The surface this binder covers is a patchwork of helices, strands and loops, rich in lysine and arginine, with some hydrophobic side chains among them. It belongs to the protein component of ribonuclease P from the Parcubacteria group.

Here is the target: MLPFKNRIKKEKDFRKVFNAGKFVSLDFVSIKFSSNNLAETRFGFIVSKKVSKKAVTRNRLKRIFREQTRLNLKNIKPGLDVVVIVKSSQITSVEARRILLELFKRANILNQ

And here is our starting design, a 76-residue minibinder: NKEKVEKLLQILKPYVDKVAEDLKKEKNPNEEDIEMMEMFLDDILEDLLEDYKFSEEEAEYIKKEAFKRFRKVLSQ

Here is the predicted structure of the unmutated complex.
Amino acid sequence: MLPFKNRIKKEKDFRKVFNAGKFVSLDFVSIKFSSNNLAETRFGFIVSKKVSKKAVTRNRLKRIFREQTRLNLKNIKPGLDVVVIVKSSQITSVEARRILLELFKRANILNQ
Amino acid sequence: NKEKVEKLLQILKPYVDKVAEDLKKEKNPNEEDIEMMEMFLDDILEDLLEDYKFSEEEAEYIKKEAFKRFRKVLSQ
Repeated sequence: MLPFKNRIKKEKDFRKVFNAGKFVSLDFVSIKFSSNNLAETRFGFIVSKKVSKKAVTRNRLKRIFREQTRLNLKNIKPGLDVVVIVKSSQITSVEARRILLELFKRANILNQ
Repeated sequence: NKEKVEKLLQILKPYVDKVAEDLKKEKNPNEEDIEMMEMFLDDILEDLLEDYKFSEEEAEYIKKEAFKRFRKVLSQ
């Protein structure tokens, strides 16, 4: 479970990142991110209805990406709001881990 | 469990109302704005539901009721 301090909870903050954040994409997964001036980096997760009409499928994808983010929290720079956008239903947990790490690296949001 | 479902819905109601009211206040939302906020709400609801052991049907019902409330407040 992603800790509360690492979750985007306000619609205003989510809209700011989603509409105006920097953008990086790989293998049907994108991130949008911007500075938040807080001590913690926060995350939101989206799966479009275009990916699947089935809510259960979209929820499973969100859980996969949320868990992989949680497992990497210690390696992530503080002070960012990040929205993870999933555009394919064909992504396994192993693939999600690889894709997220590479996206975080390309976005320069990993420590070291 | 029906009672547990209804209890959670009562807890969610003021939060959902707040999200809808804040969207109305910031600008005149179009359908794209509304869908974006529903994706945000879906993320929040999934995060909350991870702590519960609802069936898929119960979880879907909770979400549908929350989205129904959200759109109701937007239309007011």

Every structure and every verdict on binding that follows comes from prediction, and none from measurement. Edits are always to the binder, and each candidate is built on the current lead and compared with it.

We begin with E26D, in a binder loop. The model cannot settle on how the starting design docks, so Glu26 has no known partner. For E26D, it expects binding to hold, and we keep the starting design. The docking remains unresolved, leaving no contacts to interpret.

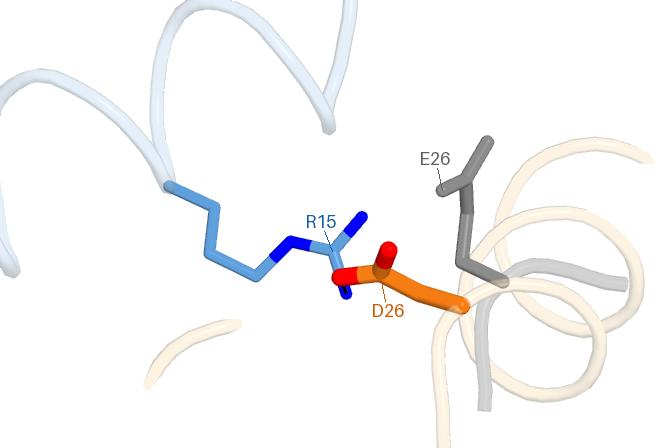
E26D near target Arg15, with the old side chain in gray, the new one in orange and the target in blue. The close-ups each come from a single predicted structure, whose polar contacts are dashed; the text goes by what most predictions agree on, which may be fewer bonds.

Next is E46S, in the binder's second helix, where Glu46 likewise has no contacts we can trust. The substitution is predicted to enhance affinity, and this becomes the current lead. A definite binding mode emerges, with Ser46 hydrogen-bonded to target Asn59. Perhaps a small polar side chain lets the helix settle where glutamate does not.

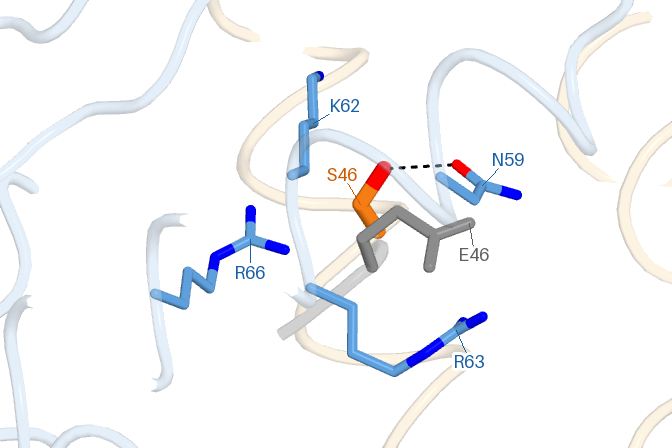
E46S with target Asn59, Lys62, Arg63 and Arg66.

Now A59E, in the third helix, where Ala59 has no lasting contact with the target. Applied to this binder, it is predicted to be neutral, so the lead stays. Binder Glu59 finds a hydrogen bond to target Asn59, and binder Glu50 trades contact with target Arg63 for a salt bridge to Arg66. Apparently these changes add little overall.

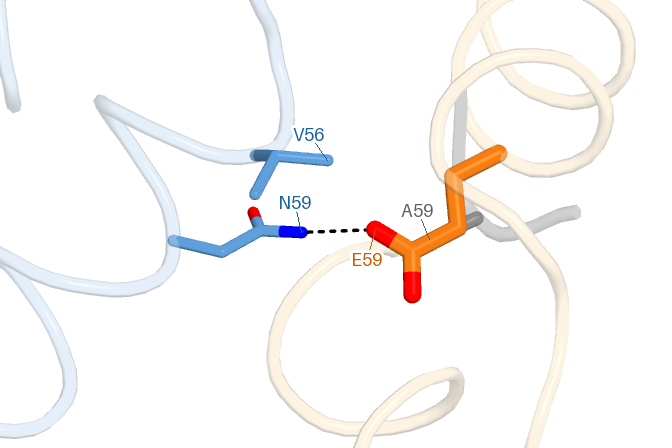
A59E with target Val56 and Asn59.

On the same helix, E56D shortens a glutamate that rests against target Val56. When you put it into the binder, predicted affinity holds, and we leave it behind. Aspartate keeps both the charge and the valine contact, which probably explains the indifference.

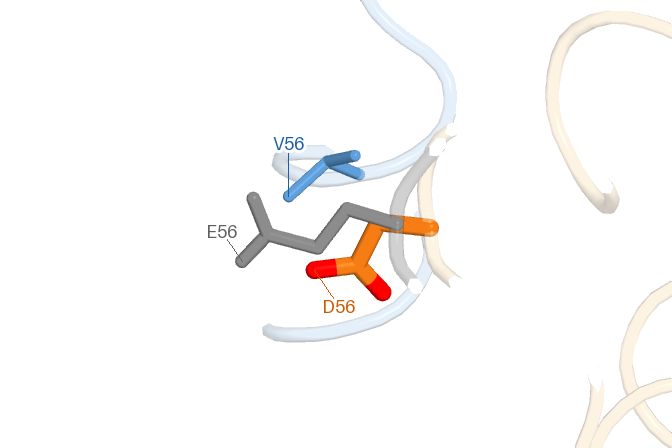
E56D with target Val56.

Then comes E26Q+F40Y+E50R. Glu26 grazes target Arg15, Phe40 lies against Lys9, Lys10, Glu11 and Phe14, and Glu50 touches Arg63. Introduced together, the edits impair modelled binding and are dropped. The docking becomes uncertain again. Removing acids and adding arginine could be costly against so basic a surface, as could the tyrosine hydroxyl, but we cannot separate these effects.

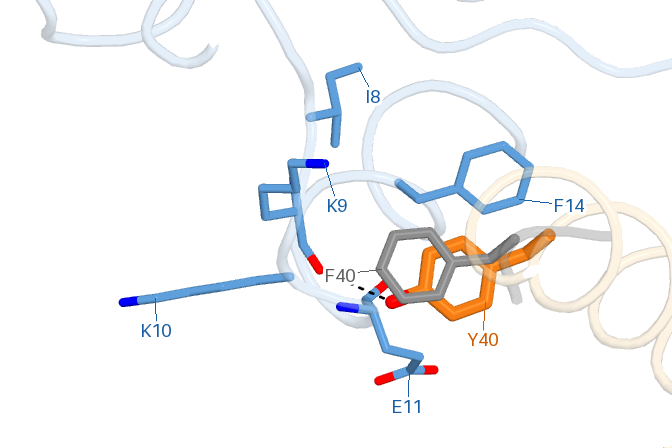
F40Y with target Ile8, Lys9, Lys10, Glu11 and Phe14.

Consider D42E. Asp42, in the second helix, forms salt bridges with target Arg58 and Lys62, plus a backbone hydrogen bond to Lys62. In the presence of this edit, predicted binding appears unaffected, and the lead stands. Glu42 loses the hydrogen bond but keeps both bridges, suggesting that charge matters more here than length.

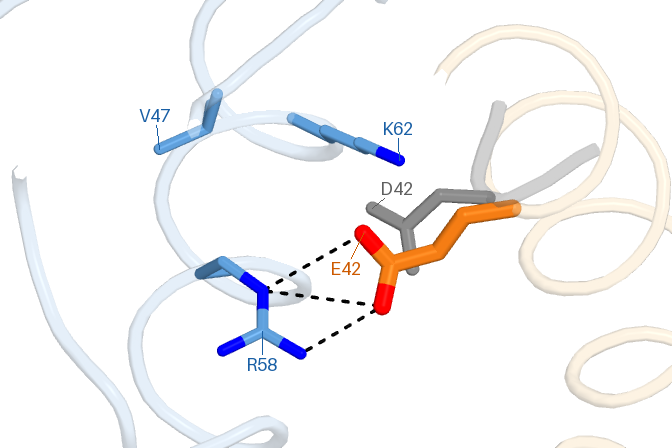
D42E with target Val47, Arg58 and Lys62.

Earlier in that helix we try M37R, replacing a methionine that leans on target Glu11, Phe14 and Arg15. The model expects binding to rise sharply, and we have a new lead. Arg37 gives up Phe14 and sits near the like-charged Arg15, but it forms a salt bridge with Glu11, an acid amid all these bases. That pairing plausibly drives the gain. Elsewhere, binder Asp22 is no longer close to Glu11, easing a likely repulsion, while binder Glu50 and Glu56 gain bridges to target Arg66 and Arg63.

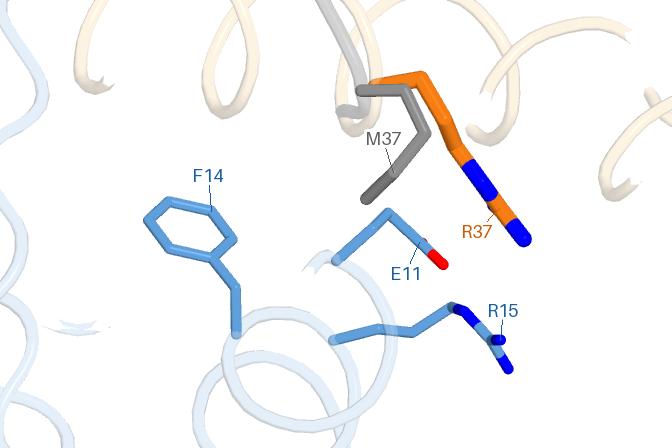
M37R with target Glu11, Phe14 and Arg15.

S46E restores the original glutamate where Ser46 now only brushes target Asn59, Lys62 and Arg66. The substitution is expected to reduce affinity, so serine stays. Glu46 presses against those residues and even bridges to Arg63, but binder Asp43 loses its bridge to target Lys62. The larger acid may disturb its neighbours more than its own contacts repay.

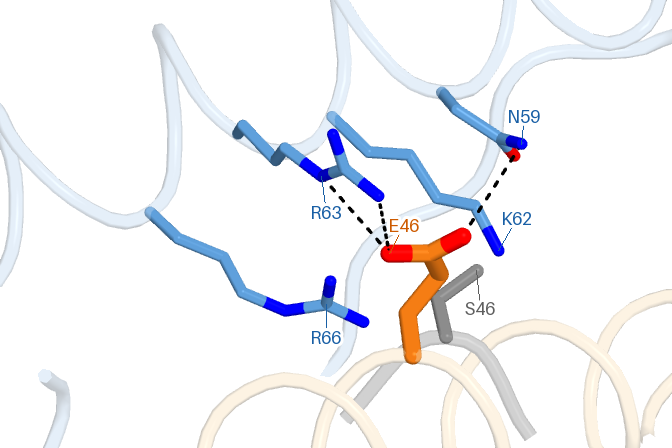
S46E with target Asn59, Lys62, Arg63 and Arg66.

Our next candidate is F40V+E50Q+E56K. Phe40 occupies its patch from target Lys9 to Phe14, Glu50 touches Met1 and Arg63 and pairs with Arg66, and Glu56 touches Val56 and pairs with Arg63. The combination is predicted to be detrimental, and we set it aside. Val40 shifts from the lysines toward target Phe18 and Ile46, Gln50 keeps only Met1, and Lys56 finds no stable partner. Either the lost salt bridges or the lost ring could be responsible.

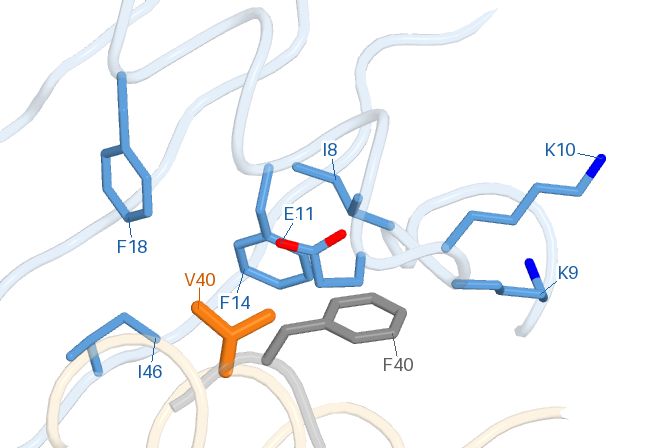
F40V with target Lys9, Lys10, Glu11, Phe14, Phe18 and Ile46.

F40N changes that phenylalanine alone, at its seat against target Lys9, Lys10, Glu11 and Phe14. When you put it in, computed affinity falls steeply, so Phe40 remains. The model can no longer place the binder reliably. A small amide presumably cannot replace a broad ring lying against another ring and the greasy stems of lysines.

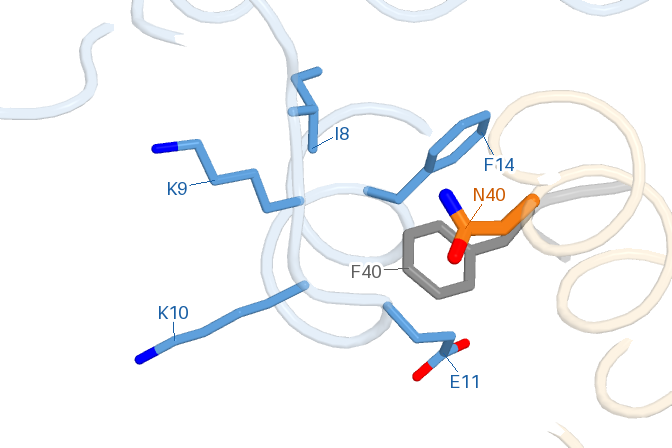
F40N with target Ile8, Lys9, Lys10, Glu11 and Phe14.

S46A removes the hydroxyl from the serine that skims target Asn59, Lys62 and Arg66. Introduced into this binder, it impairs predicted binding and is not kept. Ala46 still skims Lys62 and Arg66, while binder Glu26 loses a salt bridge to target Arg15. Such light contacts explain little, but with glutamate and alanine both behind serine, the position seems to prefer something small and polar.

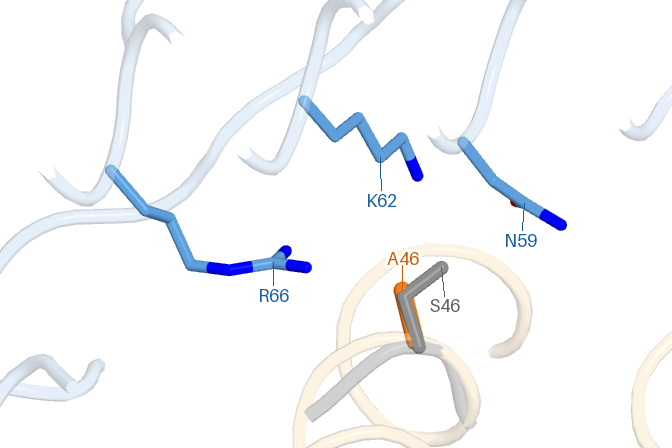
S46A with target Asn59, Lys62 and Arg66.

With D42I, we replace the aspartate that holds target Lys62 through a salt bridge and a backbone hydrogen bond. Modelled binding appears greatly diminished, and the lead is unchanged. Ile42 hardly reaches Lys62, and the bridge from binder Glu56 to target Arg63 also disappears. Since glutamate was tolerated here, the missing negative charge is the likely cause.

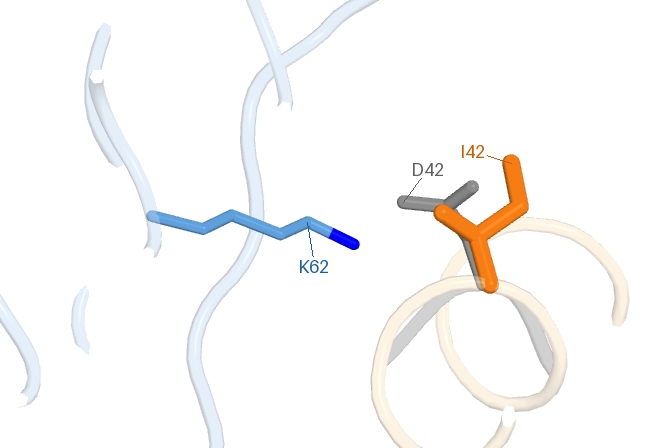
D42I with target Lys62.

Further along the second helix is D47G. Asp47 lies against target Arg7 and forms a salt bridge with Arg66. For this edit, the model expects binding to rise substantially, and it joins the lead. Gly47 makes a backbone hydrogen bond to Arg7, and binder Asp43 switches its bridge from Lys62 to Arg66. Glycine usually costs a helix some stability, but here it may allow a closer approach while a neighbouring acid takes over the arginine.

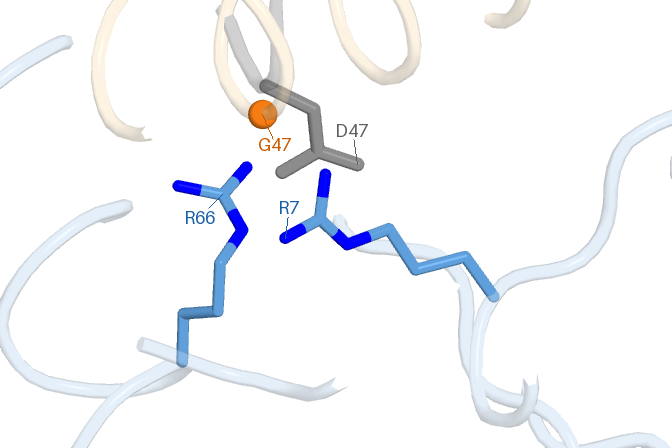
D47G with target Arg7 and Arg66.

We revisit A59E on this lead, where Ala59 still has no regular partner. This time the substitution is predicted to reduce affinity, and we pass on it. Glu59 makes no persistent contact either, and binder Ile44 comes against target Lys9. The contacts do not explain the decline.

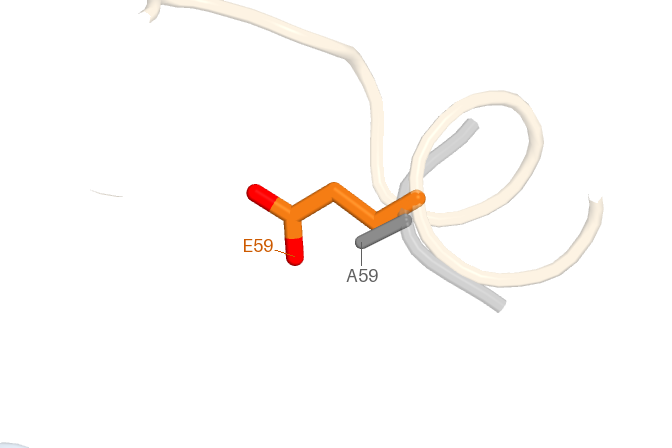
A59E, with no target residue near enough to be drawn.

Now take V19H+R37H+F40I. Val19, in the first helix, touches target Glu11, Arg37 pairs with Glu11 and touches Arg15, and Phe40 covers its usual patch. Together the edits are predicted to be highly detrimental, and none is retained. His19 still touches Glu11, His37 offers hydrogen bonds to Glu11 and Arg15 in place of the salt bridge, and Ile40 loses the lysines. Binder Met36 also leaves target Phe14 and Arg15. This end of the interface seems to loosen, though no single edit can be blamed.

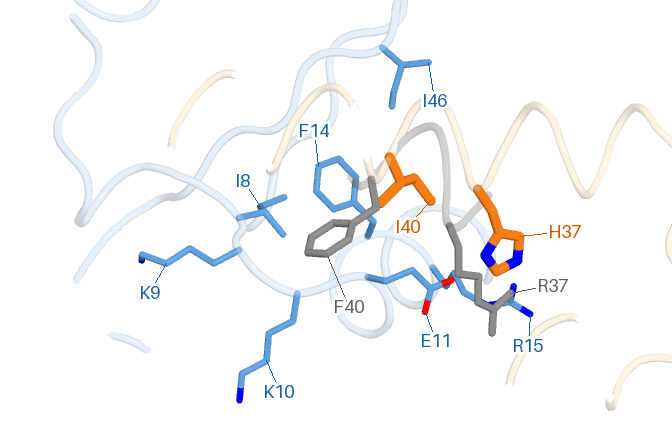
F40I and R37H with target Lys9, Lys10, Glu11, Phe14 and Arg15.

F40Q puts a glutamine in place of the ring spanning target Lys9, Lys10, Glu11 and Phe14. When you make this edit, expected affinity falls a long way, so we keep phenylalanine. Gln40 retains only Phe14, and binder Met36 again loses Phe14 and Arg15. The ring probably both fills this patch and helps position its neighbours.

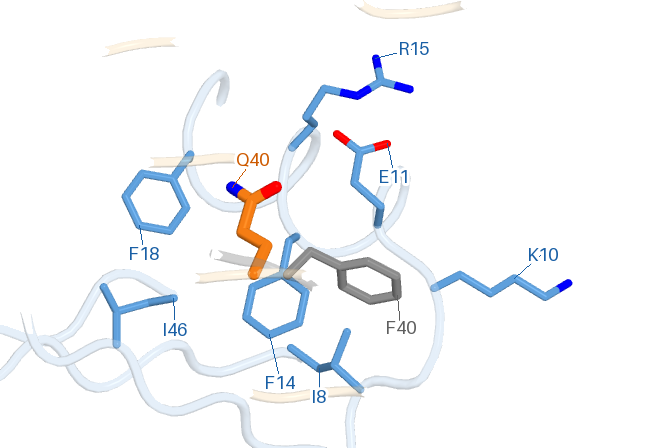
F40Q with target Lys10, Glu11, Phe14, Arg15 and Phe18.

We turn to D42E+A59E+K63D. Asp42 holds target Lys62, Ala59 has no consistent contact, and Lys63, in the third helix, hydrogen-bonds to target Asn59. Introduced together, these edits improve predicted binding and are carried forward. Glu42 bridges to Arg58 and Lys62, Glu59 touches Val56 and hydrogen-bonds to Asn59, and Asp63 touches Ala55 and pairs with Arg58. Swapping a base for an acid near Arg58 makes chemical sense, and neither other edit helped alone on earlier leads. But K63D is never tested by itself, so the credit belongs to the combination.

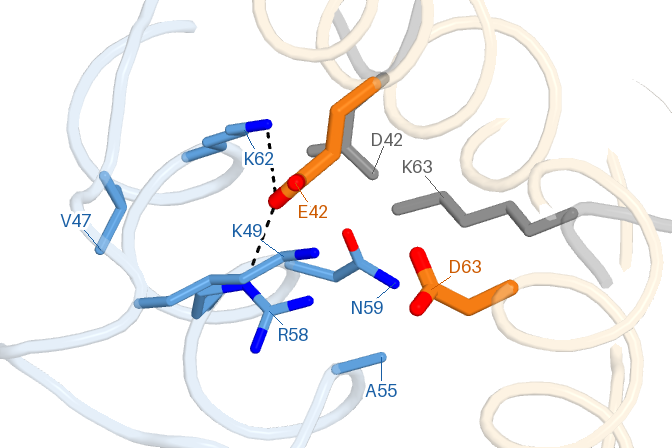
D42E and K63D with target Ala55, Arg58, Asn59 and Lys62.

That candidate is the best overall, carrying M37R+D42E+E46S+D47G+A59E+K63D. It is predicted to bind far better than the starting design, and the model is confident in its interface.

Here is its sequence: NKEKVEKLLQILKPYVDKVAEDLKKEKNPNEEDIEMREMFLEDILSGLLEDYKFSEEEEEYIDKEAFKRFRKVLSQ

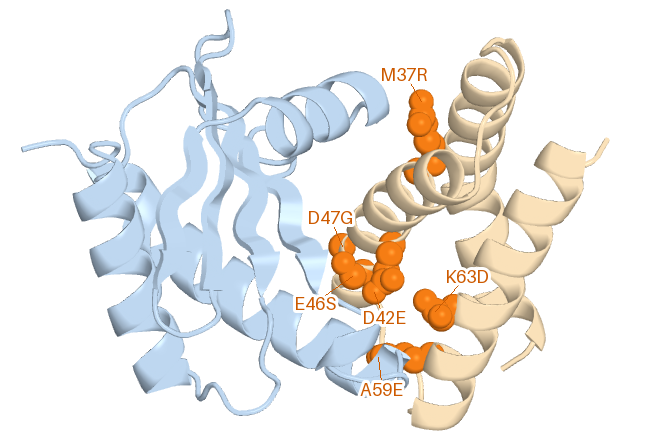
The final complex, with the target in pale blue, the binder in pale orange and the side chains that differ from the start as orange spheres.

So what does this target want? The predictions favor a binder whose second helix does most of the work. Phe40 lies against target Phe14 and the neighbouring lysines, with binder Met36 and Met39 covering target Phe18, and Arg37 pairing with target Glu11. Around that core they favor acids: at binder position 42 for target Arg58 and Lys62, at 43 for Arg66, and at 50 for Arg7 and Arg66. In the third helix, binder Glu56, Glu59, Glu60 and Asp63 meet the target's stretch from Lys54 to Asn59, though their individual worth is less certain.

The predictions also favor keeping two binder positions small, with serine at 46 and glycine at 47. They argue against polar amides at 40, a hydrophobic replacement for the acid at 42, and adding acids indiscriminately: even on this basic surface, a side chain that forms a salt bridge can fare worse than a smaller one that fits.